The surface that the binder covers on UPF0125 protein NCTC13336_00301, from Neisseriaceae, consists mainly of a helical stretch and the loop that follows it, with polar and nonpolar side chains interspersed. The binder is a nanobody (VHH) of 119 residues. All structures and binding outcomes described here come from computation, and none from experiment.

The target sequence, which may be one domain of the protein, is: MIEIEIAYGTAETQFLQCLTVPAGTTARQALLQSGLAAAFPQADLSAPLGIFGRQVKDDTPLRGGDRVELYRPLAADPKEARRRRAARKPSQQDTTA

The starting nanobody is: QVQLQESGGGLVQAGGSLRLSCAASGYTSSIKVTAWYRQAPGKEREFVAAILSYGSTFYADSVKGRFTISRDNAKNTVYLQMNSLKPEDTAVYYCAAQSRRGDLFTLYWGQGTQVTVSS

The two are predicted to dock like this:
Amino acid sequence: MIEIEIAYGTAETQFLQCLTVPAGTTARQALLQSGLAAAFPQADLSAPLGIFGRQVKDDTPLRGGDRVELYRPLAADPKEARRRRAARKPSQQDTTA
Amino acid sequence: QVQLQESGGGLVQAGGSLRLSCAASGYTSSIKVTAWYRQAPGKEREFVAAILSYGSTFYADSVKGRFTISRDNAKNTVYLQMNSLKPEDTAVYYCAAQSRRGDLFTLYWGQGTQVTVSS
Repeated sequence: MIEIEIAYGTAETQFLQCLTVPAGTTARQALLQSGLAAAFPQADLSAPLGIFGRQVKDDTPLRGGDRVELYRPLAADPKEARRRRAARKPSQQDTTA
Repeated sequence: QVQLQESGGGLVQAGGSLRLSCAASGYTSSIKVTAWYRQAPGKEREFVAAILSYGSTFYADSVKGRFTISRDNAKNTVYLQMNSLKPEDTAVYYCAAQSRRGDLFTLYWGQGTQVTVSS
């Protein structure tokens, strides 16, 4: 078993929950097993996920101490959209000569 | 507005199988996530399985390998195939669908369908 956190926030409220999950639990799986959907019915449950400021894939295996963040809807927060693009990965902008 | 109708629940012996259906009607093209939750007496409602709009599926650890979620877009219906059922799977099973309306996401729930697994 590993301990992880699920985080989500709007301008008005914040969600933070510690979960104990089996080793090998993935980022999206942990998000969906959390209380987030009930606490924030307006959160986009399919939105990108981040761990420590980096966007991760849904099937990323978690490690103990990971904090999984659900991103806010891009259309509702243009500054958040620009932040998510900057945090995704630099290699998407690489070009070959 | 989205409406959800569950069906397929019932009584089954341990080791048996059931298939739950969640038929969606109304503004169904807006649905981004469909999920199954369950609630046993005296327990909190817990996640079972989800299917995202891109087709990715996710399962609670307690049902992995035994349950399969799938979707028939032509019928606007999501299924939960439940195999190797255990008494611990006894619960009311709820379908939930997340719909996008403009910039807002709304979570809709069905009425629930009882699944009882006898030993």

In the starting model, binder residues Phe47, Phe58, Tyr59 and Asp61 lie against the target helix spanning Arg28 to Gln33. Binder residues Val33, Leu52, Gln98, Phe105 and Leu107 meet the target loop from Pro41 to Ser46. Each step makes a substitution in the parent, the best design up to that point, and is compared with it.

Step 1 makes p.Phe58Tyr in CDR2, where the phenylalanine rests against target Arg28, Leu32 and Asp58. The variant ranks lower and is dropped. Tyrosine keeps the Arg28 and Leu32 contacts and forms a hydrogen bond to Asp58, but that bond may not repay the cost of stripping water from the hydroxyl.

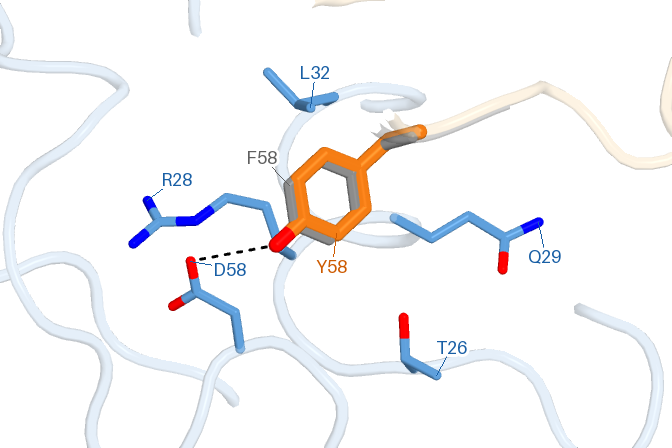
The p.Phe58Tyr site, with the old side chain in gray, the new one in orange, and target Arg28, Gln29, Leu32 and Asp58 in blue. These views use one predicted model apiece and draw its polar contacts as dashes; only those that persist from model to model count as bonds in the text.

Step 2, p.Phe105Pro, replaces a CDR3 ring that touches target Gln42, Asp44 and Pro73. Predicted binding is improved, and the variant becomes the parent. Proline contacts Gln42 and Asp44 without reaching Pro73, while binder Arg100 gains a salt bridge with Asp44. Removing the bulky ring may let CDR3 settle more comfortably against the target loop.

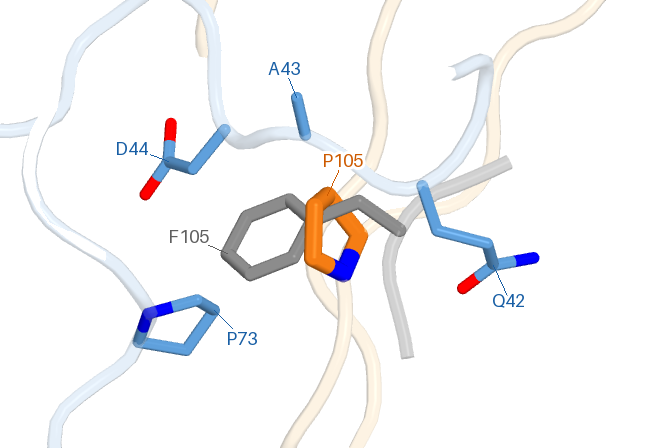
The p.Phe105Pro site with target Gln42, Ala43, Asp44 and Pro73.

Step 3 applies p.Phe58Tyr to this parent, in which Phe58 contacts target Arg28, Gln29, Leu32 and Asp58. Predicted binding is again reduced, so phenylalanine stays. Here tyrosine touches only Arg28 and Leu32 and makes no hydrogen bond to the target. The same result in both backgrounds suggests that the hydroxyl suits this site poorly.

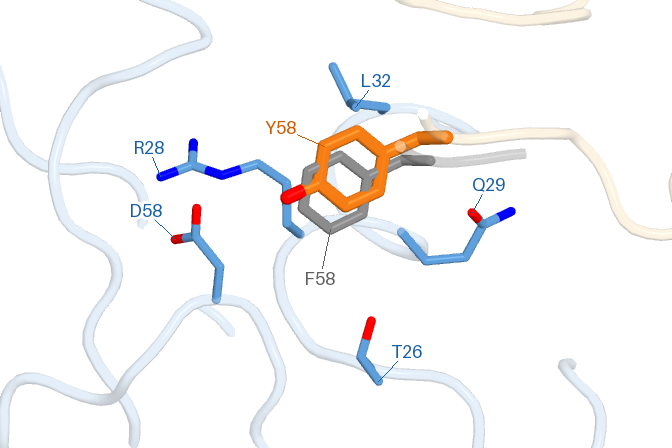
Substitution p.Phe58Tyr beside target Thr26, Arg28, Gln29, Leu32 and Asp58.

In step 4, p.Leu104Ile alters a CDR3 residue that only grazes target Gln42. The ranking is about the same, and the parent is kept. Isoleucine makes fuller contact with Gln42, but placing hydrocarbon against this polar side chain appears to be worth little.

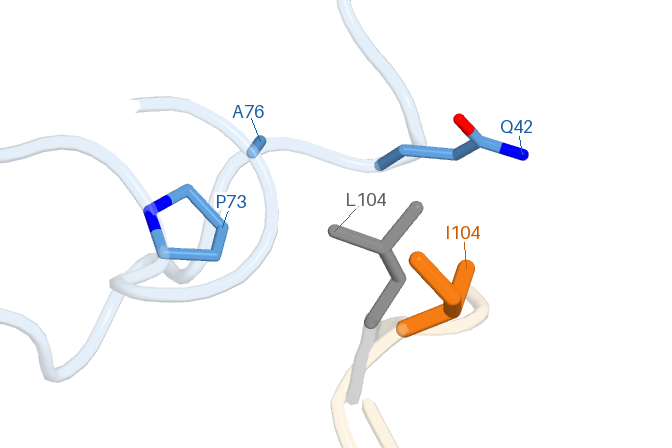
The p.Leu104Ile site with target Gln42, Pro73 and Ala76.

Step 5, p.Phe58Trp, enlarges the ring that lies on target Arg28, Gln29, Leu32 and Asp58. With predicted binding essentially unchanged, the substitution is not adopted. Tryptophan gives up Gln29, reaches target Asp59 and holds the other contacts. Its largely nonpolar face probably covers Leu32 and the aliphatic part of Arg28 much as phenylalanine does.

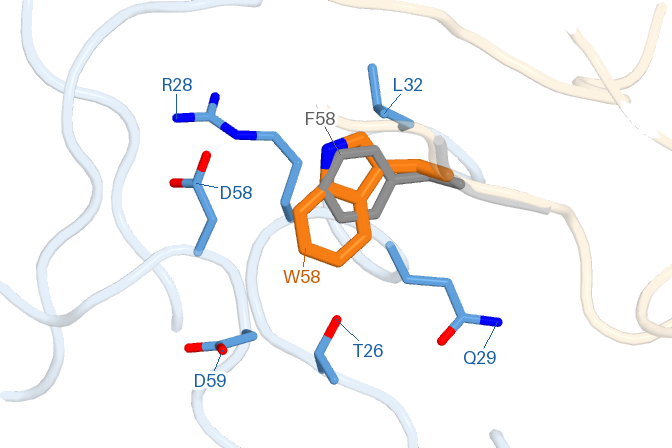
Substitution p.Phe58Trp near target Arg28, Gln29, Leu32, Asp58 and Asp59.

Step 6 introduces p.Tyr59Leu at a CDR2 residue whose backbone forms a hydrogen bond to target Gln29. The variant ranks about level with the parent, which stands. The bond persists, and binder Pro105 picks up a contact with target Pro73. Because the interaction runs through the main chain, the side chain is likely of minor importance.

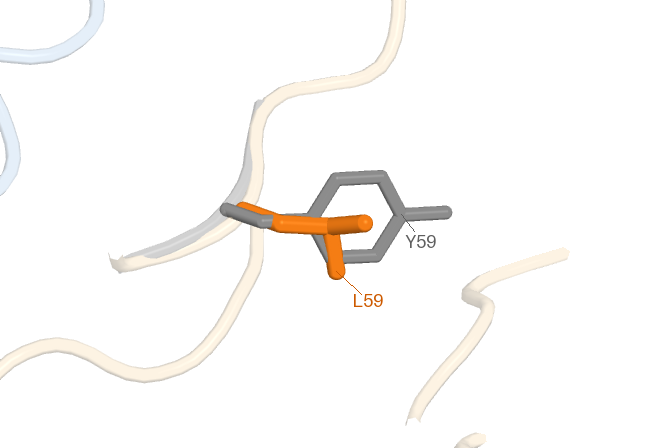
The p.Tyr59Leu site, with no target residue near enough to be drawn.

In step 7, p.Pro105Glu puts an acidic side chain where proline touches target Gln42 and Asp44. It ranks lower and is set aside. Glutamate keeps both contacts but brings its negative charge close to that of Asp44, which loses its salt bridge with binder Arg100 and pairs with binder Lys32 instead. Repulsion between the carboxylates is the likely cost.

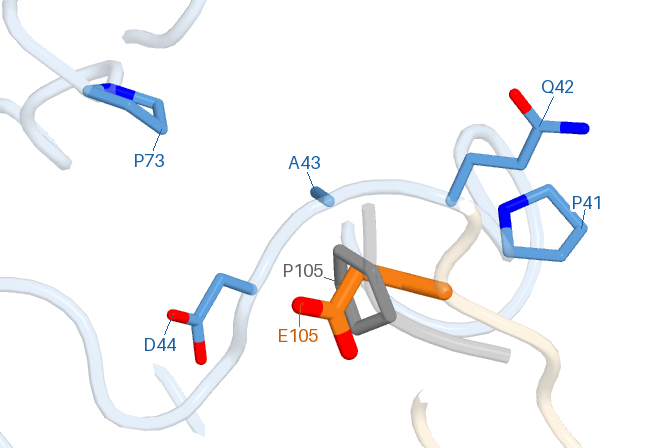
Substitution p.Pro105Glu with target Pro41, Gln42, Ala43, Asp44 and Pro73.

Step 8, p.Phe58Lys, puts a basic side chain in place of the ring contacting target Arg28, Gln29, Leu32 and Asp58. Predicted binding is sharply reduced, and the parent remains. The variant cannot be placed reliably on the target, so its contacts are unknown. Plausibly, lysine covers Leu32 poorly and brings positive charge near Arg28, outweighing any attraction to Asp58.

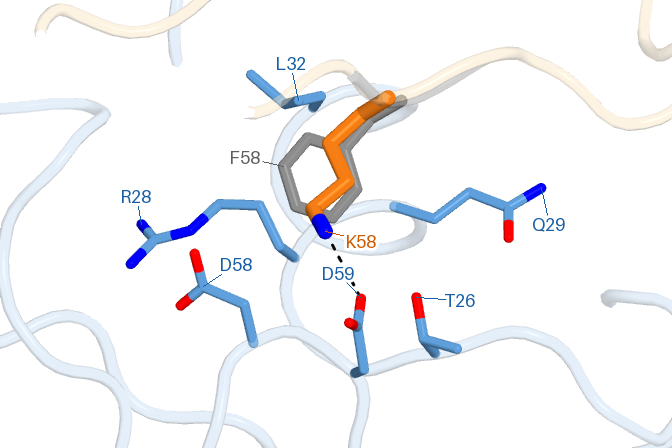
The p.Phe58Lys site with target Arg28, Gln29, Leu32 and Asp58.

Step 9 makes p.Gln98Val in CDR3, where glutamine hydrogen-bonds to the backbone of target Ala43 and Leu45 and lies against Asp44 and Leu45. The result ranks lower and is discarded. Valine retains only the packing against Leu45, although binder Tyr37 gains a hydrogen bond to the backbone of target Leu32. The loop's main chain probably needs a polar partner, which valine cannot supply.

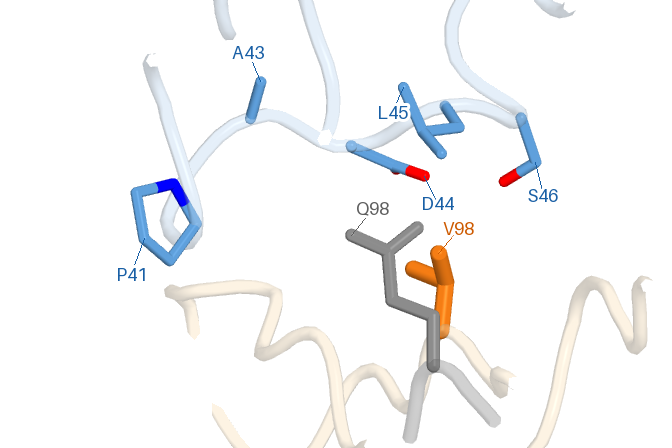
Substitution p.Gln98Val beside target Pro41, Ala43, Asp44, Leu45 and Ser46.

Step 10, p.Pro105Met, exchanges the proline on target Gln42 and Asp44 for a longer, flexible residue. This variant ranks higher and is carried forward. Methionine touches the same residues, so the contacts alone do not explain the gain. An uncharged, pliable chain may simply conform better to the loop.

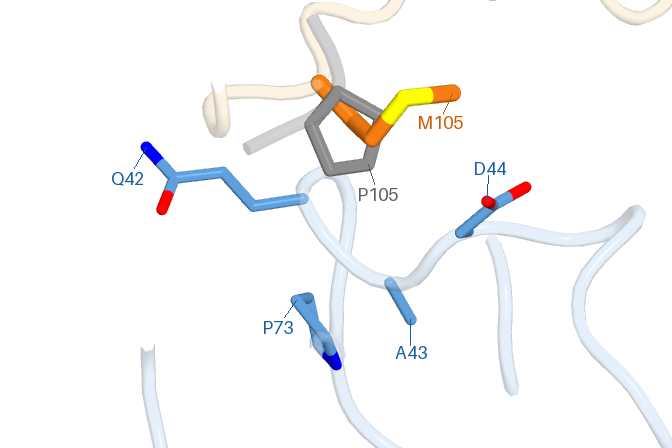
The p.Pro105Met site with target Gln42, Ala43, Asp44 and Pro73.

In step 11, p.Leu104Tyr changes a residue that has no consistent contact with the target in the current parent. Predicted binding is about unchanged, and leucine is retained. Tyrosine does reach target Gln42, but as with isoleucine, that contact seems to add little.

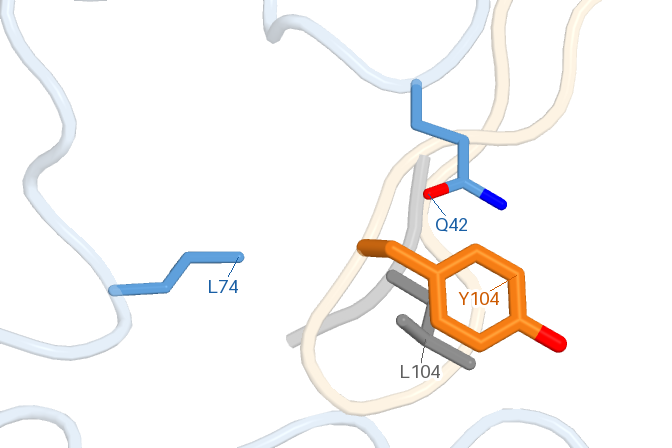
Substitution p.Leu104Tyr near target Gln42 and Leu74, with the parent superposed on the variant's pose.

Step 12 introduces p.Leu52Asn in CDR2, where leucine sits against target Ser46. The variant ranks far lower and is rejected. No dependable model of the complex emerges. Asparagine is close to leucine in size but polar, which suggests that nonpolar character matters here, even though the target partner is a serine.

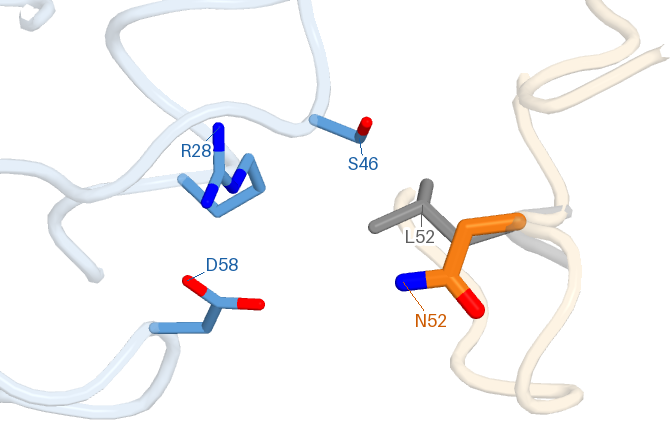
Substitution p.Leu52Asn near target Arg28, Ser46 and Asp58, with the variant superposed on the parent's pose.

Step 13, p.Leu52Ala, trims the same leucine on target Ser46 to a methyl group. Predicted binding is greatly reduced, leaving the parent in place. The binder's position on the target is again uncertain. Since alanine adds no polar group, the site appears to require bulk as well as hydrophobicity.

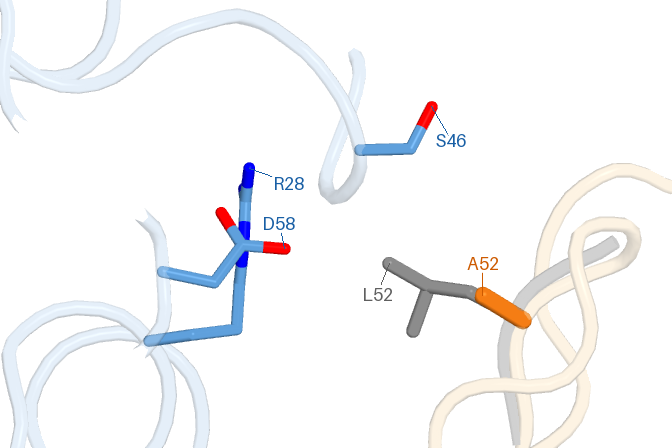
The p.Leu52Ala site with target Arg28, Ser46 and Asp58.

In step 14, p.Phe58Ile replaces the ring, now touching target Arg28, Leu32 and Asp58, with a branched aliphatic group. The ranking hardly moves, and phenylalanine is kept. Isoleucine contacts Arg28, Gln29 and Leu32, while binder Asp61 loses touch with target Pro22. A sizeable hydrophobic side chain thus seems sufficient at this position, whether aromatic or not.

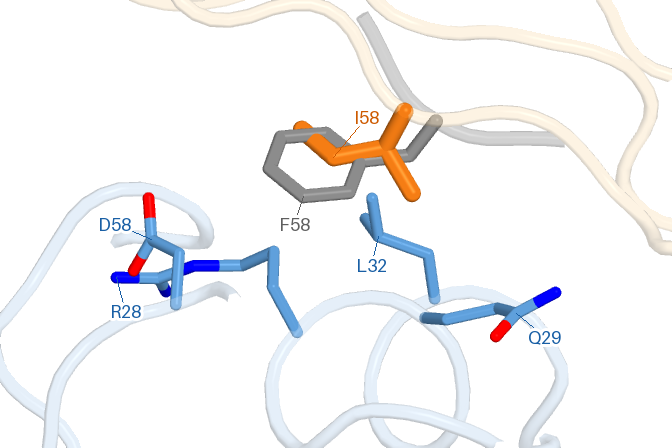
Substitution p.Phe58Ile beside target Arg28, Gln29, Leu32 and Asp58.

Step 15, p.Leu107Val, shortens a CDR3 side chain that leans on target Pro41. Predicted binding is effectively unchanged, so the parent stays. Valine still meets Pro41, although binder Gln98 loses a hydrogen bond to that residue's backbone. Either aliphatic side chain apparently serves to cover the proline ring.

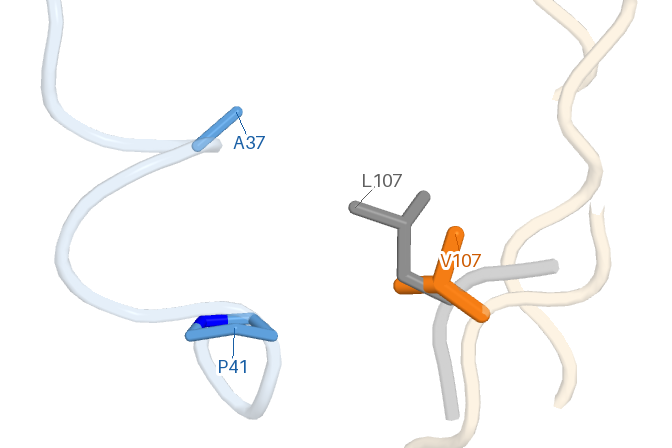
The p.Leu107Val site with target Ala37 and Pro41.

Step 16 makes p.Gln98Asn. In the parent, this glutamine hydrogen-bonds to the backbone of target Pro41, Ala43 and Leu45 and contacts Asp44 and Leu45. Predicted binding is improved, and the variant is the new parent. Asparagine preserves the bonds to Ala43 and Leu45 and the packing against Leu45. Elsewhere, binder Met105 gains a main-chain hydrogen bond with the backbone of target Gln42, binder Leu104 comes against Gln42, and binder Lys64 bonds to target Gln29. The shorter amide may draw CDR3 closer to the loop while keeping the polar contacts that valine lacks.

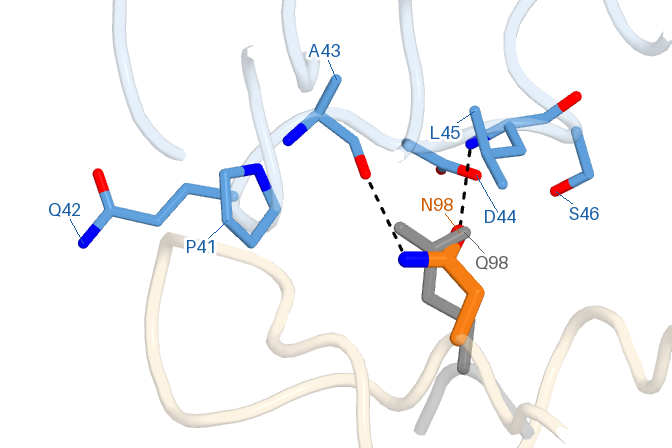
Substitution p.Gln98Asn with the target loop from Pro41 to Ser46.

Step 17 applies p.Leu104Tyr now that the leucine rests on target Gln42. The variant ranks about the same and is not taken forward. Tyrosine only brushes Gln42 in this background. Neither gaining nor loosening this contact shifts the ranking appreciably, which points to a peripheral role.

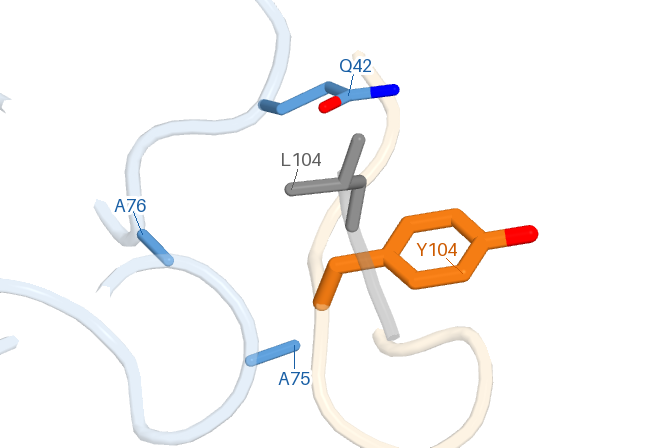
The p.Leu104Tyr site with target Gln42, Ala75 and Ala76.

In step 18, p.Leu52Met swaps the leucine on target Ser46 for an unbranched side chain. Predicted binding is about unchanged, and the parent is retained. Methionine keeps the Ser46 contact and also reaches target Arg28. It probably provides the nonpolar volume that asparagine and alanine lack, with no evident benefit from the extra reach.

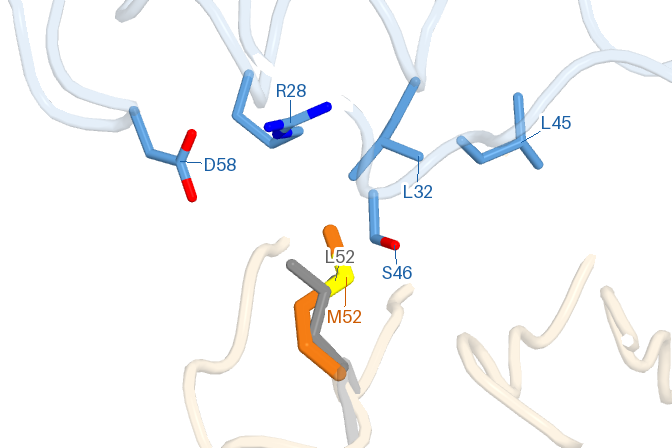
Substitution p.Leu52Met near target Arg28, Leu32, Leu45, Ser46 and Asp58.

The best design overall is that of step 16, which carries p.Gln98Asn + p.Phe105Met relative to the start, with position 105 having passed through proline. It ranks far higher than the starting nanobody, and its interface is predicted with confidence.

Its sequence is: QVQLQESGGGLVQAGGSLRLSCAASGYTSSIKVTAWYRQAPGKEREFVAAILSYGSTFYADSVKGRFTISRDNAKNTVYLQMNSLKPEDTAVYYCAANSRRGDLMTLYWGQGTQVTVSS

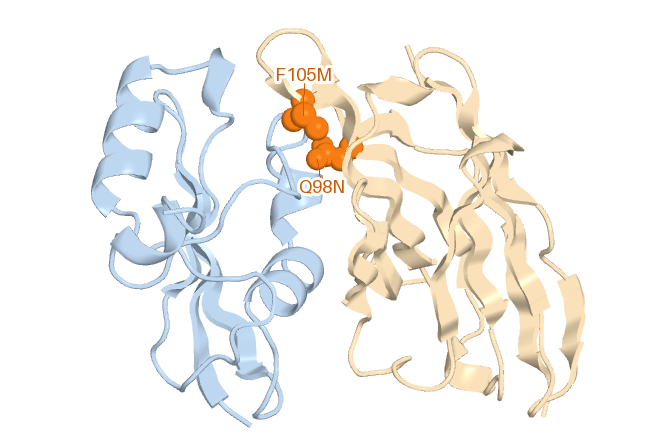
The whole final complex, with the target in pale blue, the binder in pale orange, and the side chains of p.Gln98Asn + p.Phe105Met as orange spheres.

Taken together, the predictions favor a binder that pairs with the backbone of the target's Pro41 to Ser46 loop while covering the helix around Leu32. Along the loop, they favor an amide at binder position 98, with asparagine ahead of glutamine, and an uncharged residue at 105, with methionine ahead of proline and proline ahead of phenylalanine. Binder position 52 calls for a substantial nonpolar side chain, leucine or methionine, and position 58 for a large hydrophobic one, whether phenylalanine, tryptophan or isoleucine. Positions 59, 104 and 107 tolerate the replacements tried.

The final model also sets binder Lys32 against target Asp44, binder Val33 on target Leu45 and Ser46, and binder Asp103 on target Ala76, with framework residues Phe47, Asp61 and Lys64 along the helix, but no step tests these positions. The predictions disfavor a small or polar residue at binder position 52, a hydroxyl or positive charge at 58, loss of hydrogen bonding at 98, and a negative charge at 105 beside target Asp44.